# Sequential variation of a helical minibinder against a carrier domain

## Sequences and site

The target was a carrier domain-containing protein from Myxococcales, possibly one domain of a longer chain. Carrier domains typically hold their cargo on a flexible arm attached to a conserved serine. The binder was a 75-residue minibinder.

Target sequence: MAVTRESLLAFLSKRTRADLTKVDDTAALFSSGVVDSFELASLMVWLEKQTGARINPSDITVDNLDSIARILAYASSR

Starting binder sequence: SRRERYTRFEKMILRQMKQELREAKEELEEAIEEEEGEEDEEEIEDLKERIAILERFIGLLEGVLAEEAKKAAAQ

The predicted pose of the binder on its target:
């Protein structure tokens, strides 16, 4: 299954208390506390499964992961 | 600075994951002591997977922080 805005939102919505459909795609997710650290770890495992590529330690950054838009851009670059 | 912002983000996440790991290990120990069939076995496997995920990403984040510290010391 490809990583799309729809599949990403479905994944995150099952695991978070927040209603992510109301969150702007550029809004901070992890630095704001909207999504917690286990949800981030689970997202990264899910991204590895969807893309077939392991996530490098250098990829765990605000620039790659801290919003829906950033996550989508990161996944598409894999 | 950008580097200070990244370090704060990584440290925040690492602290949360370590707390979640401790809690998951406690839950696993309790589940093992209360073995009552297939339902307990499935819960045990789910907790083991959660622990493995957390341990992997704790290691990744500690590696990132160590590399950032080495870059700061070398500059």
């Amino acid at each position: 299954m490809a990583v799309t805005r729809e599949s990403l939102l479905a994944f995150l919505s099952k695991r978070t208390r927040a209603d992510l459909t109301k969150v702007d795609d550029t809004a901070a997710l992890f630095s704001s506390g909207v999504v917690d650290s286990f949800e981030l770890a689970s997202l990264m495992v899910w991204l590895e499964k969807q893309t077939g590529a392991r996530i490098n330690p250098s990829d765990i950054t605000v620039d790659n992961l801290d919003s829906i838009a950033r996550i989508l851009a990161y996944a598409s670059s894999r | 600075s950008r580097r200070e912002r990244y370090t704060r983000f990584e440290k925040m996440i690492l602290r949360q994951m370590k707390q979640e790991l401790r809690e998951a290990k406690e839950e696993l120990e309790e589940a093992i002591e209360e073995e009552e069939g297939e339902e307990d076995e499935e819960e045990i496997e789910d907790l083991k997977e959660r622990i493995a995920i957390l341990e992997r990403f704790i290691g990744l984040l500690e590696g990132v922080l160590a590399e950032e510290a080495k870059k700061a010391a070398a500059q």

Both the structures and the effects described here were computed from modelled interfaces, and nothing was measured by experiment. Changes are written for the binder, so p.Arg56Asp replaces its Arg56 with Asp. Each variant was built on the incumbent, the best design up to that point.

The binder met the target through two helices. In the starting model, helix 1 placed Phe9 against target Phe30, Thr61 and Val62, and Ile13 against target Ser37 and Leu40. Arg2 and Tyr6 engaged target Asp63, while Gln16, Met17 and Glu20 lay around target Ser37 and Phe38. On helix 2, Ile53 and Phe57 covered target Ala41 and Val45, Leu60 and Val64 met target Pro57, and Leu61 met target Ile60. The site therefore combined a greasy surface with acidic residues and exposed backbone.

## 1. p.Arg56Asp

Arg56, on binder helix 2, formed a salt bridge with target Glu48, although it also lay near the like-charged target Arg54. The change to Asp reversed its charge. It was computed to be unfavorable, and the incumbent was retained. The variant gave no dependable model of the complex, so its new contacts are unknown. A likely reason is that an acid cannot pair with Glu48 and would tend to repel it.

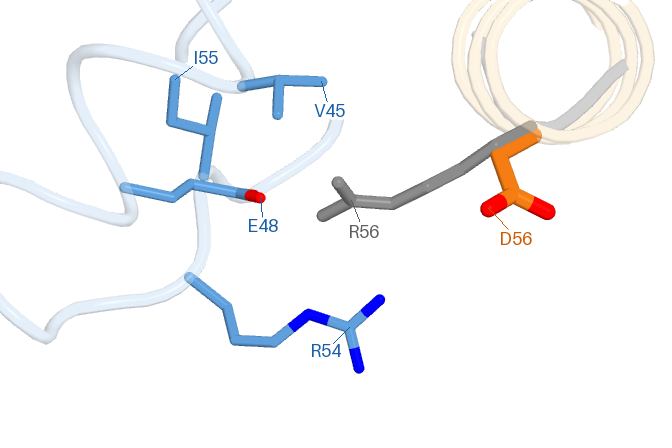
Close-up of p.Arg56Asp laid onto the earlier design's pose, with the old side chain gray, the new one orange and target residues Val45, Glu48, Arg54 and Ile55 blue. Each close-up shows one of several predicted models, with close polar atoms joined by dashes; some don't hold up in repeat predictions, and the text doesn't count them.

## 2. p.Ile13Leu with p.Arg50Lys

This variant carried two changes. Ile13, on helix 1, touched target Ser37 and Leu40; Arg50, on helix 2, lay against target Phe38. Together the changes were predicted to improve binding by a large margin, and the variant became the incumbent. Leu13 kept its earlier contacts and added target Phe30, which Met12 and Gln16 now also reached. Lys50 stayed on Phe38. Gln16 exchanged a side-chain hydrogen bond to the backbone of Ser37 for one made by its own backbone, and Glu20 lost its hydrogen bond to Ser37. The added nonpolar contact at Phe30 may have contributed, but the two changes were not separated.

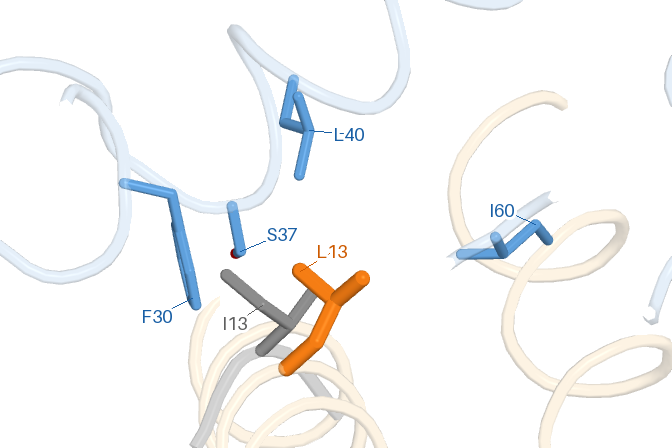
Close-up of p.Ile13Leu with target residues Phe30, Ser37, Leu40 and Ile60.

## 3. p.Leu61Phe

Leu61, on helix 2, rested against target Ile60. Its replacement by the larger, aromatic Phe was expected to hurt binding, and the incumbent stayed in place. Phe61 still met Ile60, and Glu20 gained contacts with target Ser37 and Phe38. However, Met12, Leu13 and Gln16 all lost target Phe30. The bulkier ring may have been accommodated only at the expense of those contacts.

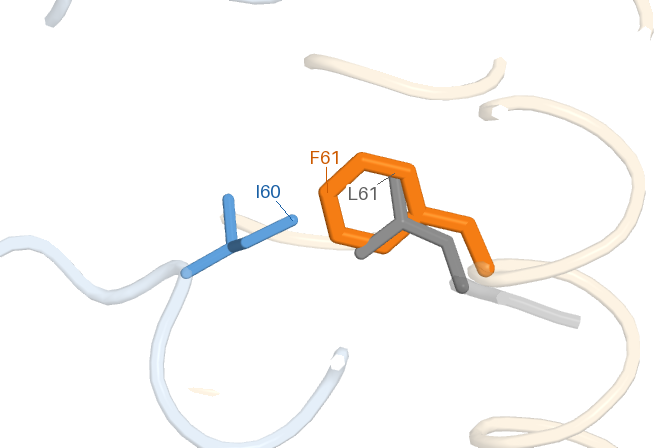
Close-up of p.Leu61Phe with target residue Ile60.

## 4. p.Leu60His

In the incumbent, binder Leu60 on helix 2 touched target Pro57 and Ile60, both nonpolar. The change introduced the polar ring of His. Predicted affinity fell sharply, so the incumbent was kept. No reliable placement of the new side chain emerged. The polarity of His probably suited this greasy patch poorly.

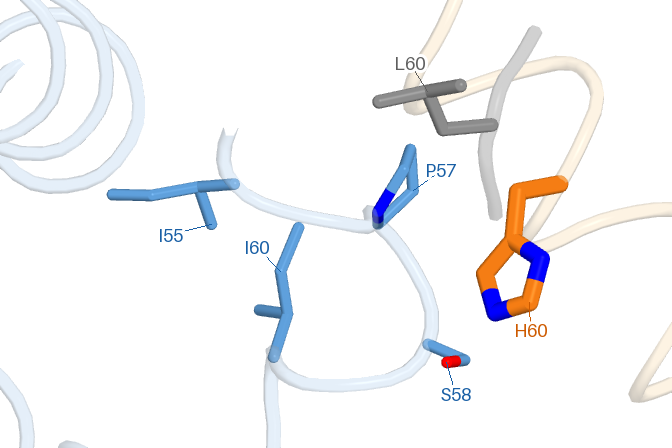
Close-up of p.Leu60His with target residues Ile55, Pro57, Ser58 and Ile60.

## 5. p.Lys50Leu

Lys50, on helix 2, lay along target Phe38. Leu removed its charge and shortened the side chain. Predicted binding was much weaker, and the change was not carried forward. The model of the complex was too uncertain to show what Leu50 touched. Since a nonpolar residue might have been expected to suit Phe38, the known contacts do not explain this result.

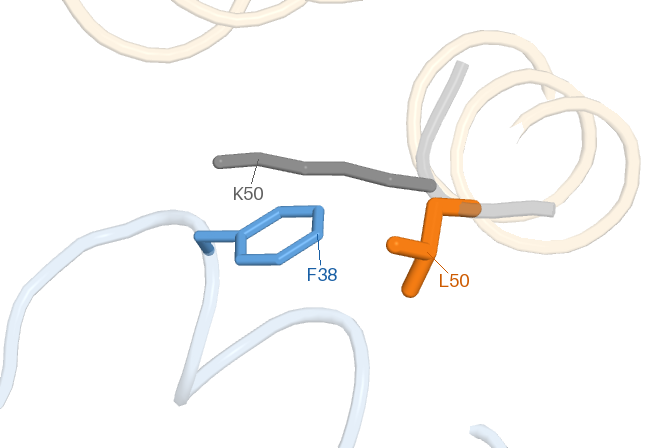
Close-up of p.Lys50Leu with target residue Phe38.

## 6. p.Leu61Met

This variant returned to Leu61 and its contact with target Ile60, this time substituting the flexible, nonpolar Met. The change was computed to be strongly unfavorable, leaving the incumbent as it was. Met61 nevertheless kept the contact with Ile60, and no other contact was recorded as altered. The contacts therefore offer no explanation for the size of the loss.

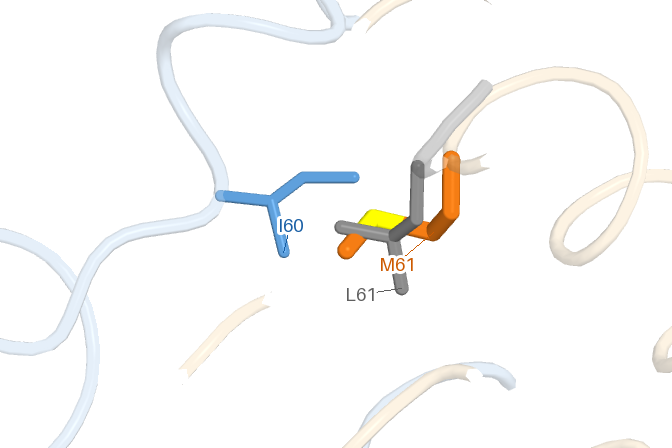
Close-up of p.Leu61Met with target residue Ile60.

## 7. p.Phe9Thr

Phe9, on helix 1, touched target Phe30, Ile60, Thr61 and Val62. Thr is much smaller and partly polar. The change was predicted to impair binding severely, and the incumbent was retained. The modelled complex was not dependable enough to assign contacts to Thr9. The likely cost was the loss of a large aromatic surface from a mostly nonpolar pocket.

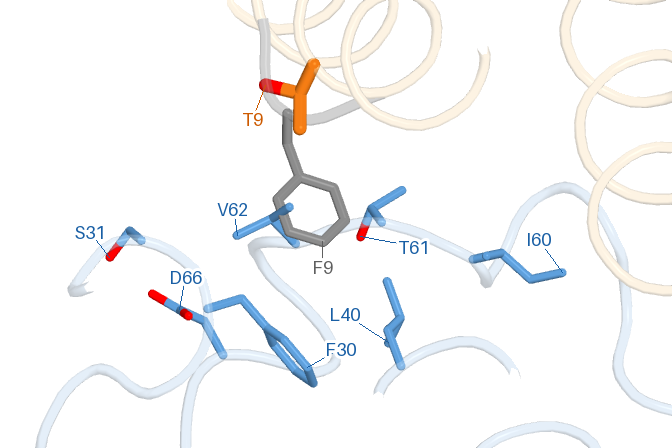
Close-up of p.Phe9Thr with target residues Phe30, Ser31, Leu40, Ile60, Thr61, Val62 and Asp66.

## 8. p.Leu13Asn

Leu13 lay on helix 1 against target Phe30, Ser37 and Leu40. Asn is of similar size but polar. Predicted affinity dropped by a large margin, and Leu13 was kept. Again the complex could not be modelled with confidence. Placing a polar amide beside Phe30 and Leu40 probably sacrificed favorable nonpolar contact.

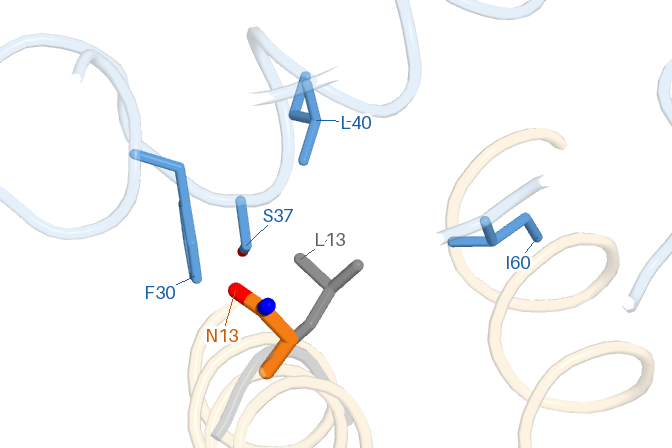
Close-up of p.Leu13Asn laid onto the earlier design's pose, with target residues Phe30, Ser37, Leu40 and Ile60.

## 9. p.Leu60Phe

Here binder Leu60, in contact with target Pro57 and Ile60, was exchanged for a larger nonpolar residue. Predicted binding was far weaker, so the incumbent stood. Phe60 kept Ile60 but lost Pro57, and on helix 1 the backbone hydrogen bonds from Gln16 and Met17 to target Ser37 disappeared. The extra bulk may have disturbed how the two helices sat on the target.

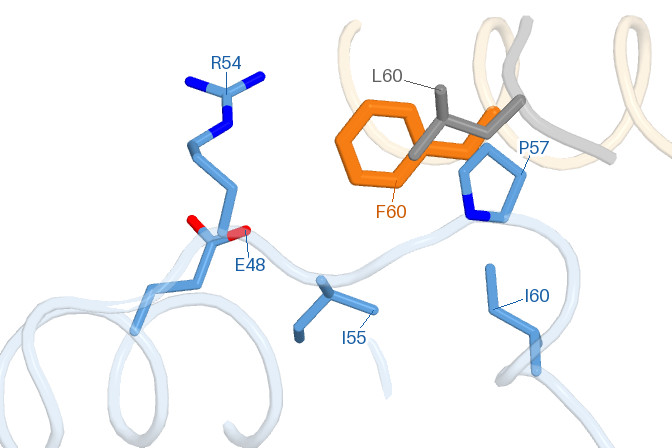
Close-up of p.Leu60Phe with target residues Glu48, Arg54, Ile55, Pro57 and Ile60.

## 10. p.Arg56Glu

Arg56 still paired with target Glu48 and lay near target Arg54. Glu offered a longer acid than the Asp tried earlier. The change was expected to hurt binding badly, and Arg56 remained in the incumbent. No trustworthy model was obtained. As with Asp, the probable difficulty was a negative charge facing Glu48.

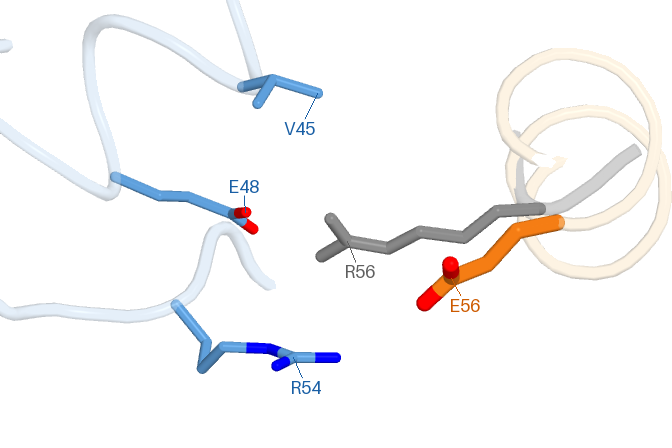
Close-up of p.Arg56Glu laid onto the earlier design's pose, with target residues Val45, Glu48 and Arg54.

## 11. p.Glu20Met

Glu20, on helix 1, sat close to target Asp36, which carries the same charge. Met replaced it with an uncharged, nonpolar side chain. The variant was computed to be far less favorable than the incumbent, which was retained. Met20 gained contact with target Phe38, and Gln16 gained a hydrogen bond to target Ser37, but the backbone hydrogen bonds from Gln16 and Met17 to Ser37 were lost. Removing the like charge was evidently not sufficient in the model, perhaps because Met cannot hydrogen-bond with this partly polar surface.

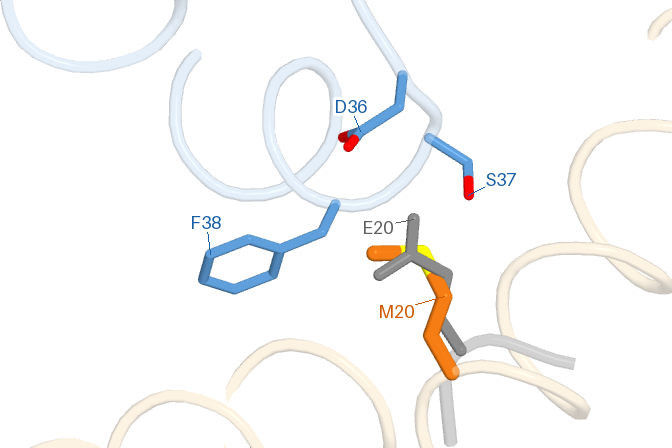
Close-up of p.Glu20Met with target residues Asp36, Ser37 and Phe38.

## 12. p.Tyr6Ala

Tyr6, on helix 1, touched target Thr61, Val62 and Asp63 and hydrogen-bonded to Asp63. Ala removed nearly all of that side chain. Predicted binding was essentially unchanged, and the incumbent was kept. Ala6 made no lasting contact, and Phe9, Met12 and Leu13 lost target Phe30. The contacts alone would have suggested a penalty, so they do not account for the neutral result.

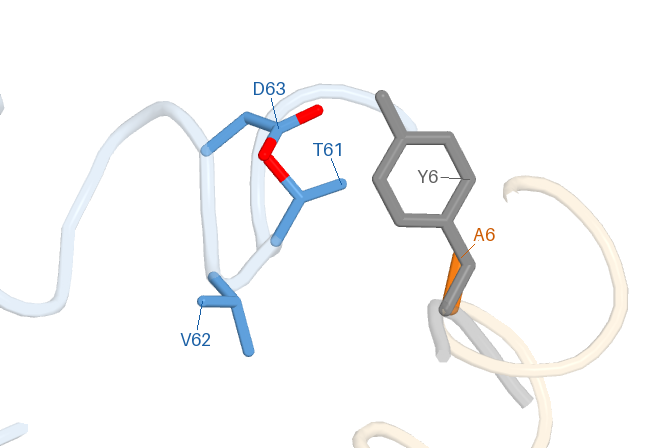
Close-up of p.Tyr6Ala with target residues Thr61, Val62 and Asp63.

## 13. p.Leu13Phe with p.Phe57Leu

Two changes were again made together. Leu13 touched target Phe30, Ser37 and Leu40, while Phe57, on helix 2, touched target Ala41, Met44, Val45 and Ile60. The pair was computed to be neutral and was not carried forward. Phe13 kept its contacts and added Ala41 and Ile60, whereas Leu57 kept only Ala41 and Met44. Met17 lost Ala41, and binder Leu60 moved from target Ile60 to Ile55. Bulk gained at one position may have offset bulk lost at the other, though neither effect was isolated.

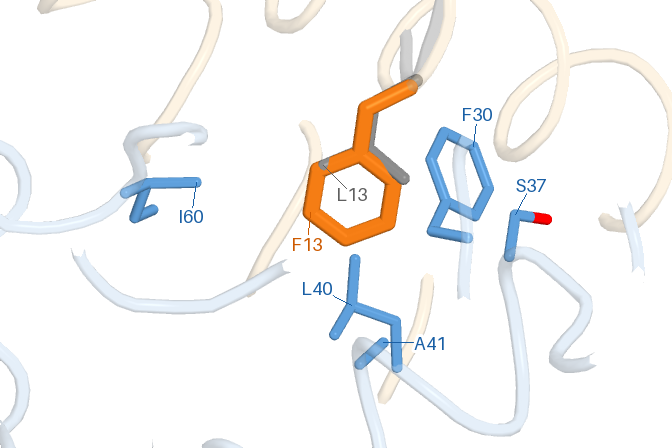
Close-up of p.Leu13Phe with target residues Phe30, Ser37, Leu40, Ala41 and Ile60.

## 14. p.Leu61Gln

The contact between binder Leu61 and target Ile60 was tested with Gln, a polar residue. Predicted affinity fell by a large margin, and Leu61 was retained. The complex could not be modelled reliably. A polar amide was probably a poor partner for the nonpolar Ile60.

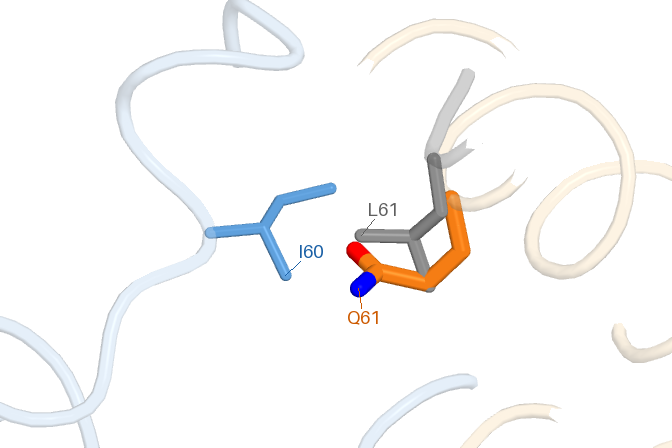
Close-up of p.Leu61Gln with target residue Ile60.

## 15. p.Glu20Gln

Glu20 still lay near the like-charged target Asp36. Gln kept much the same size and polarity but removed the charge. The change was computed to be favorable, and the variant became the incumbent. Gln20 hydrogen-bonded to Asp36 and Ser37 and, through its side chain, to the backbone of Phe38, which it also touched. Arg5 gained contact with target Val62. Relief of charge repulsion, with hydrogen-bonding ability preserved, is a plausible reason.

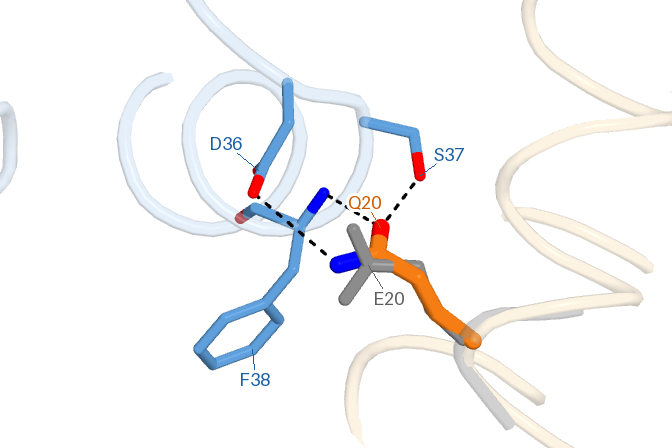
Close-up of p.Glu20Gln with target residues Asp36, Ser37 and Phe38.

## 16. p.Tyr6Val

Tyr6 retained its contacts with target Thr61, Val62 and Asp63, including the hydrogen bond to Asp63. Val supplied a small nonpolar side chain instead. No meaningful shift in predicted binding followed, and the incumbent was unchanged. Val6 made no lasting contact; Phe9 gained target Ile60 but lost Asp66, and Arg5 lost Val62. Together with the Ala variant, this suggests that Tyr6 contributed little to the prediction despite its contacts.

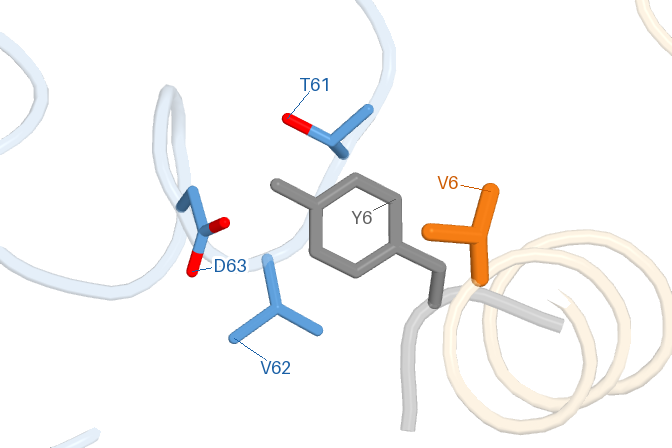
Close-up of p.Tyr6Val with target residues Thr61, Val62 and Asp63.

## 17. p.Glu23Gln

Glu23, on helix 1, had no lasting contact with the target, and Gln removed its negative charge. The variant was predicted to bind about as well as the incumbent, which was kept. Gln23 also made no lasting contact. Elsewhere, Arg5 lost Val62 and its salt bridge with target Asp63. The neutral outcome was consistent with a position outside the direct interface.

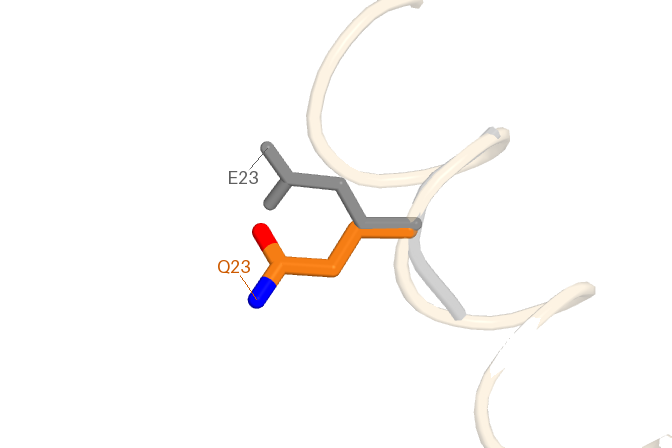
Close-up of p.Glu23Gln, where no target residue is close enough to be drawn.

## 18. p.Glu10Arg

Glu10, on helix 1, had only marginal contact with target Ile60. Arg reversed its charge and lengthened the side chain. Predicted binding was much stronger, and the variant became the incumbent. The Arg10 side chain hydrogen-bonded to the backbone of target Ser58 and Ile60. Phe9 gained Ile60, while binder Leu60 lost it. The new hydrogen bonds probably contributed, since Arg is long and well equipped to form them.

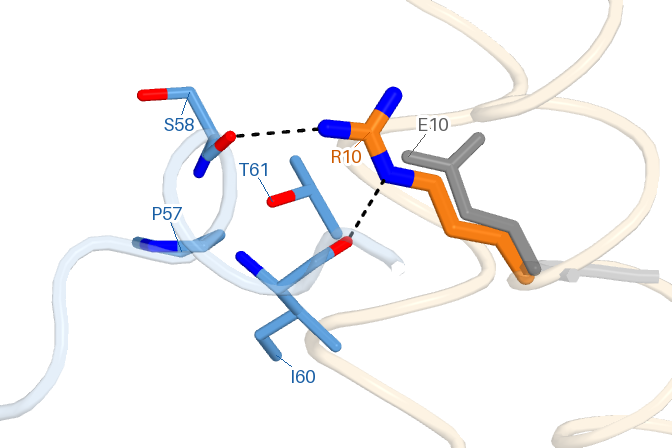
Close-up of p.Glu10Arg with target residues Pro57, Ser58, Ile60 and Thr61.

## 19. p.Leu54Ile

Leu54, on helix 2, lay against target Phe38. Ile has the same composition but branches closer to the backbone. The change was expected to hurt binding, and Leu54 was retained. Ile54 still touched Phe38, and Met12 gained target Ser31, but Leu13 and Gln16 lost Phe30. That loss of contact may have contributed.

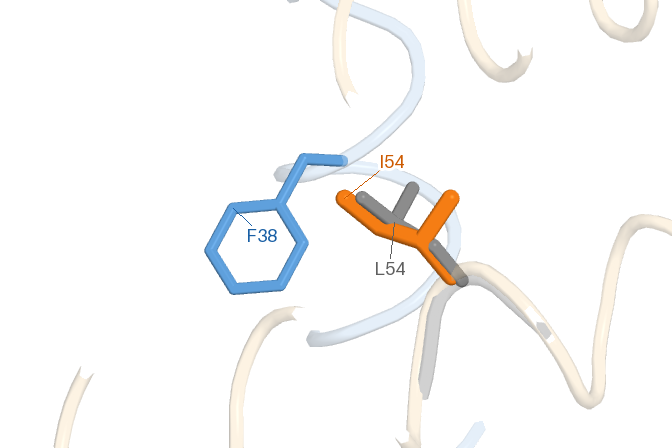
Close-up of p.Leu54Ile with target residue Phe38.

## The final design

The best design overall was the one that had gained p.Glu10Arg. It differed from the start by that change and by p.Ile13Leu, p.Arg50Lys and p.Glu20Gln, and its predicted binding was much stronger than that of the starting design.

Final binder sequence: SRRERYTRFRKMLLRQMKQQLREAKEELEEAIEEEEGEEDEEEIEDLKEKIAILERFIGLLEGVLAEEAKKAAAQ

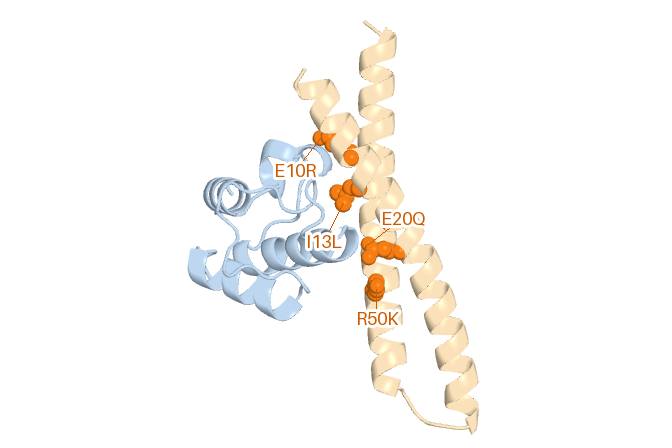
The whole final complex, with the target pale blue, the binder pale orange and the side chains that differ from the start shown as orange spheres.

## What this target wants from a binder

The predictions favored a nonpolar core flanked by well-placed polar groups. On helix 1, position 9 called for a large aromatic residue against target Phe30, Ile60 and Val62, and Thr was a poor substitute. Position 13 favored a nonpolar side chain: Asn was strongly unfavorable, while Phe was neutral only in combination with Leu57. The benefit first seen with Leu13 was shared with Lys50 and cannot be assigned to either.

On helix 2, Leu was preferred at positions 54, 60 and 61. Greasiness alone was not enough, since Ile at 54, Phe at 60, and Phe or Met at 61 were all predicted to weaken binding, as were the polar residues tried at 60 and 61. Lys50 was preferred to Leu, for reasons the contacts did not reveal.

The polar positions depended on charge and reach. Position 56 favored a basic residue opposite target Glu48, and both acids were unfavorable. Position 20, beside target Asp36, favored neutral, hydrogen-bonding Gln over Glu or Met. At position 10, Arg was preferred to Glu and could reach the exposed backbone of target Ser58 and Ile60. Positions 6 and 23 tolerated the changes tried, which makes them reasonable places for further variation.

For this site, the predictions therefore advise against acids facing Glu48 or Asp36, polar groups against Ile60 or Phe30, and the assumption that a larger or differently shaped nonpolar residue can replace a well-fitted Leu.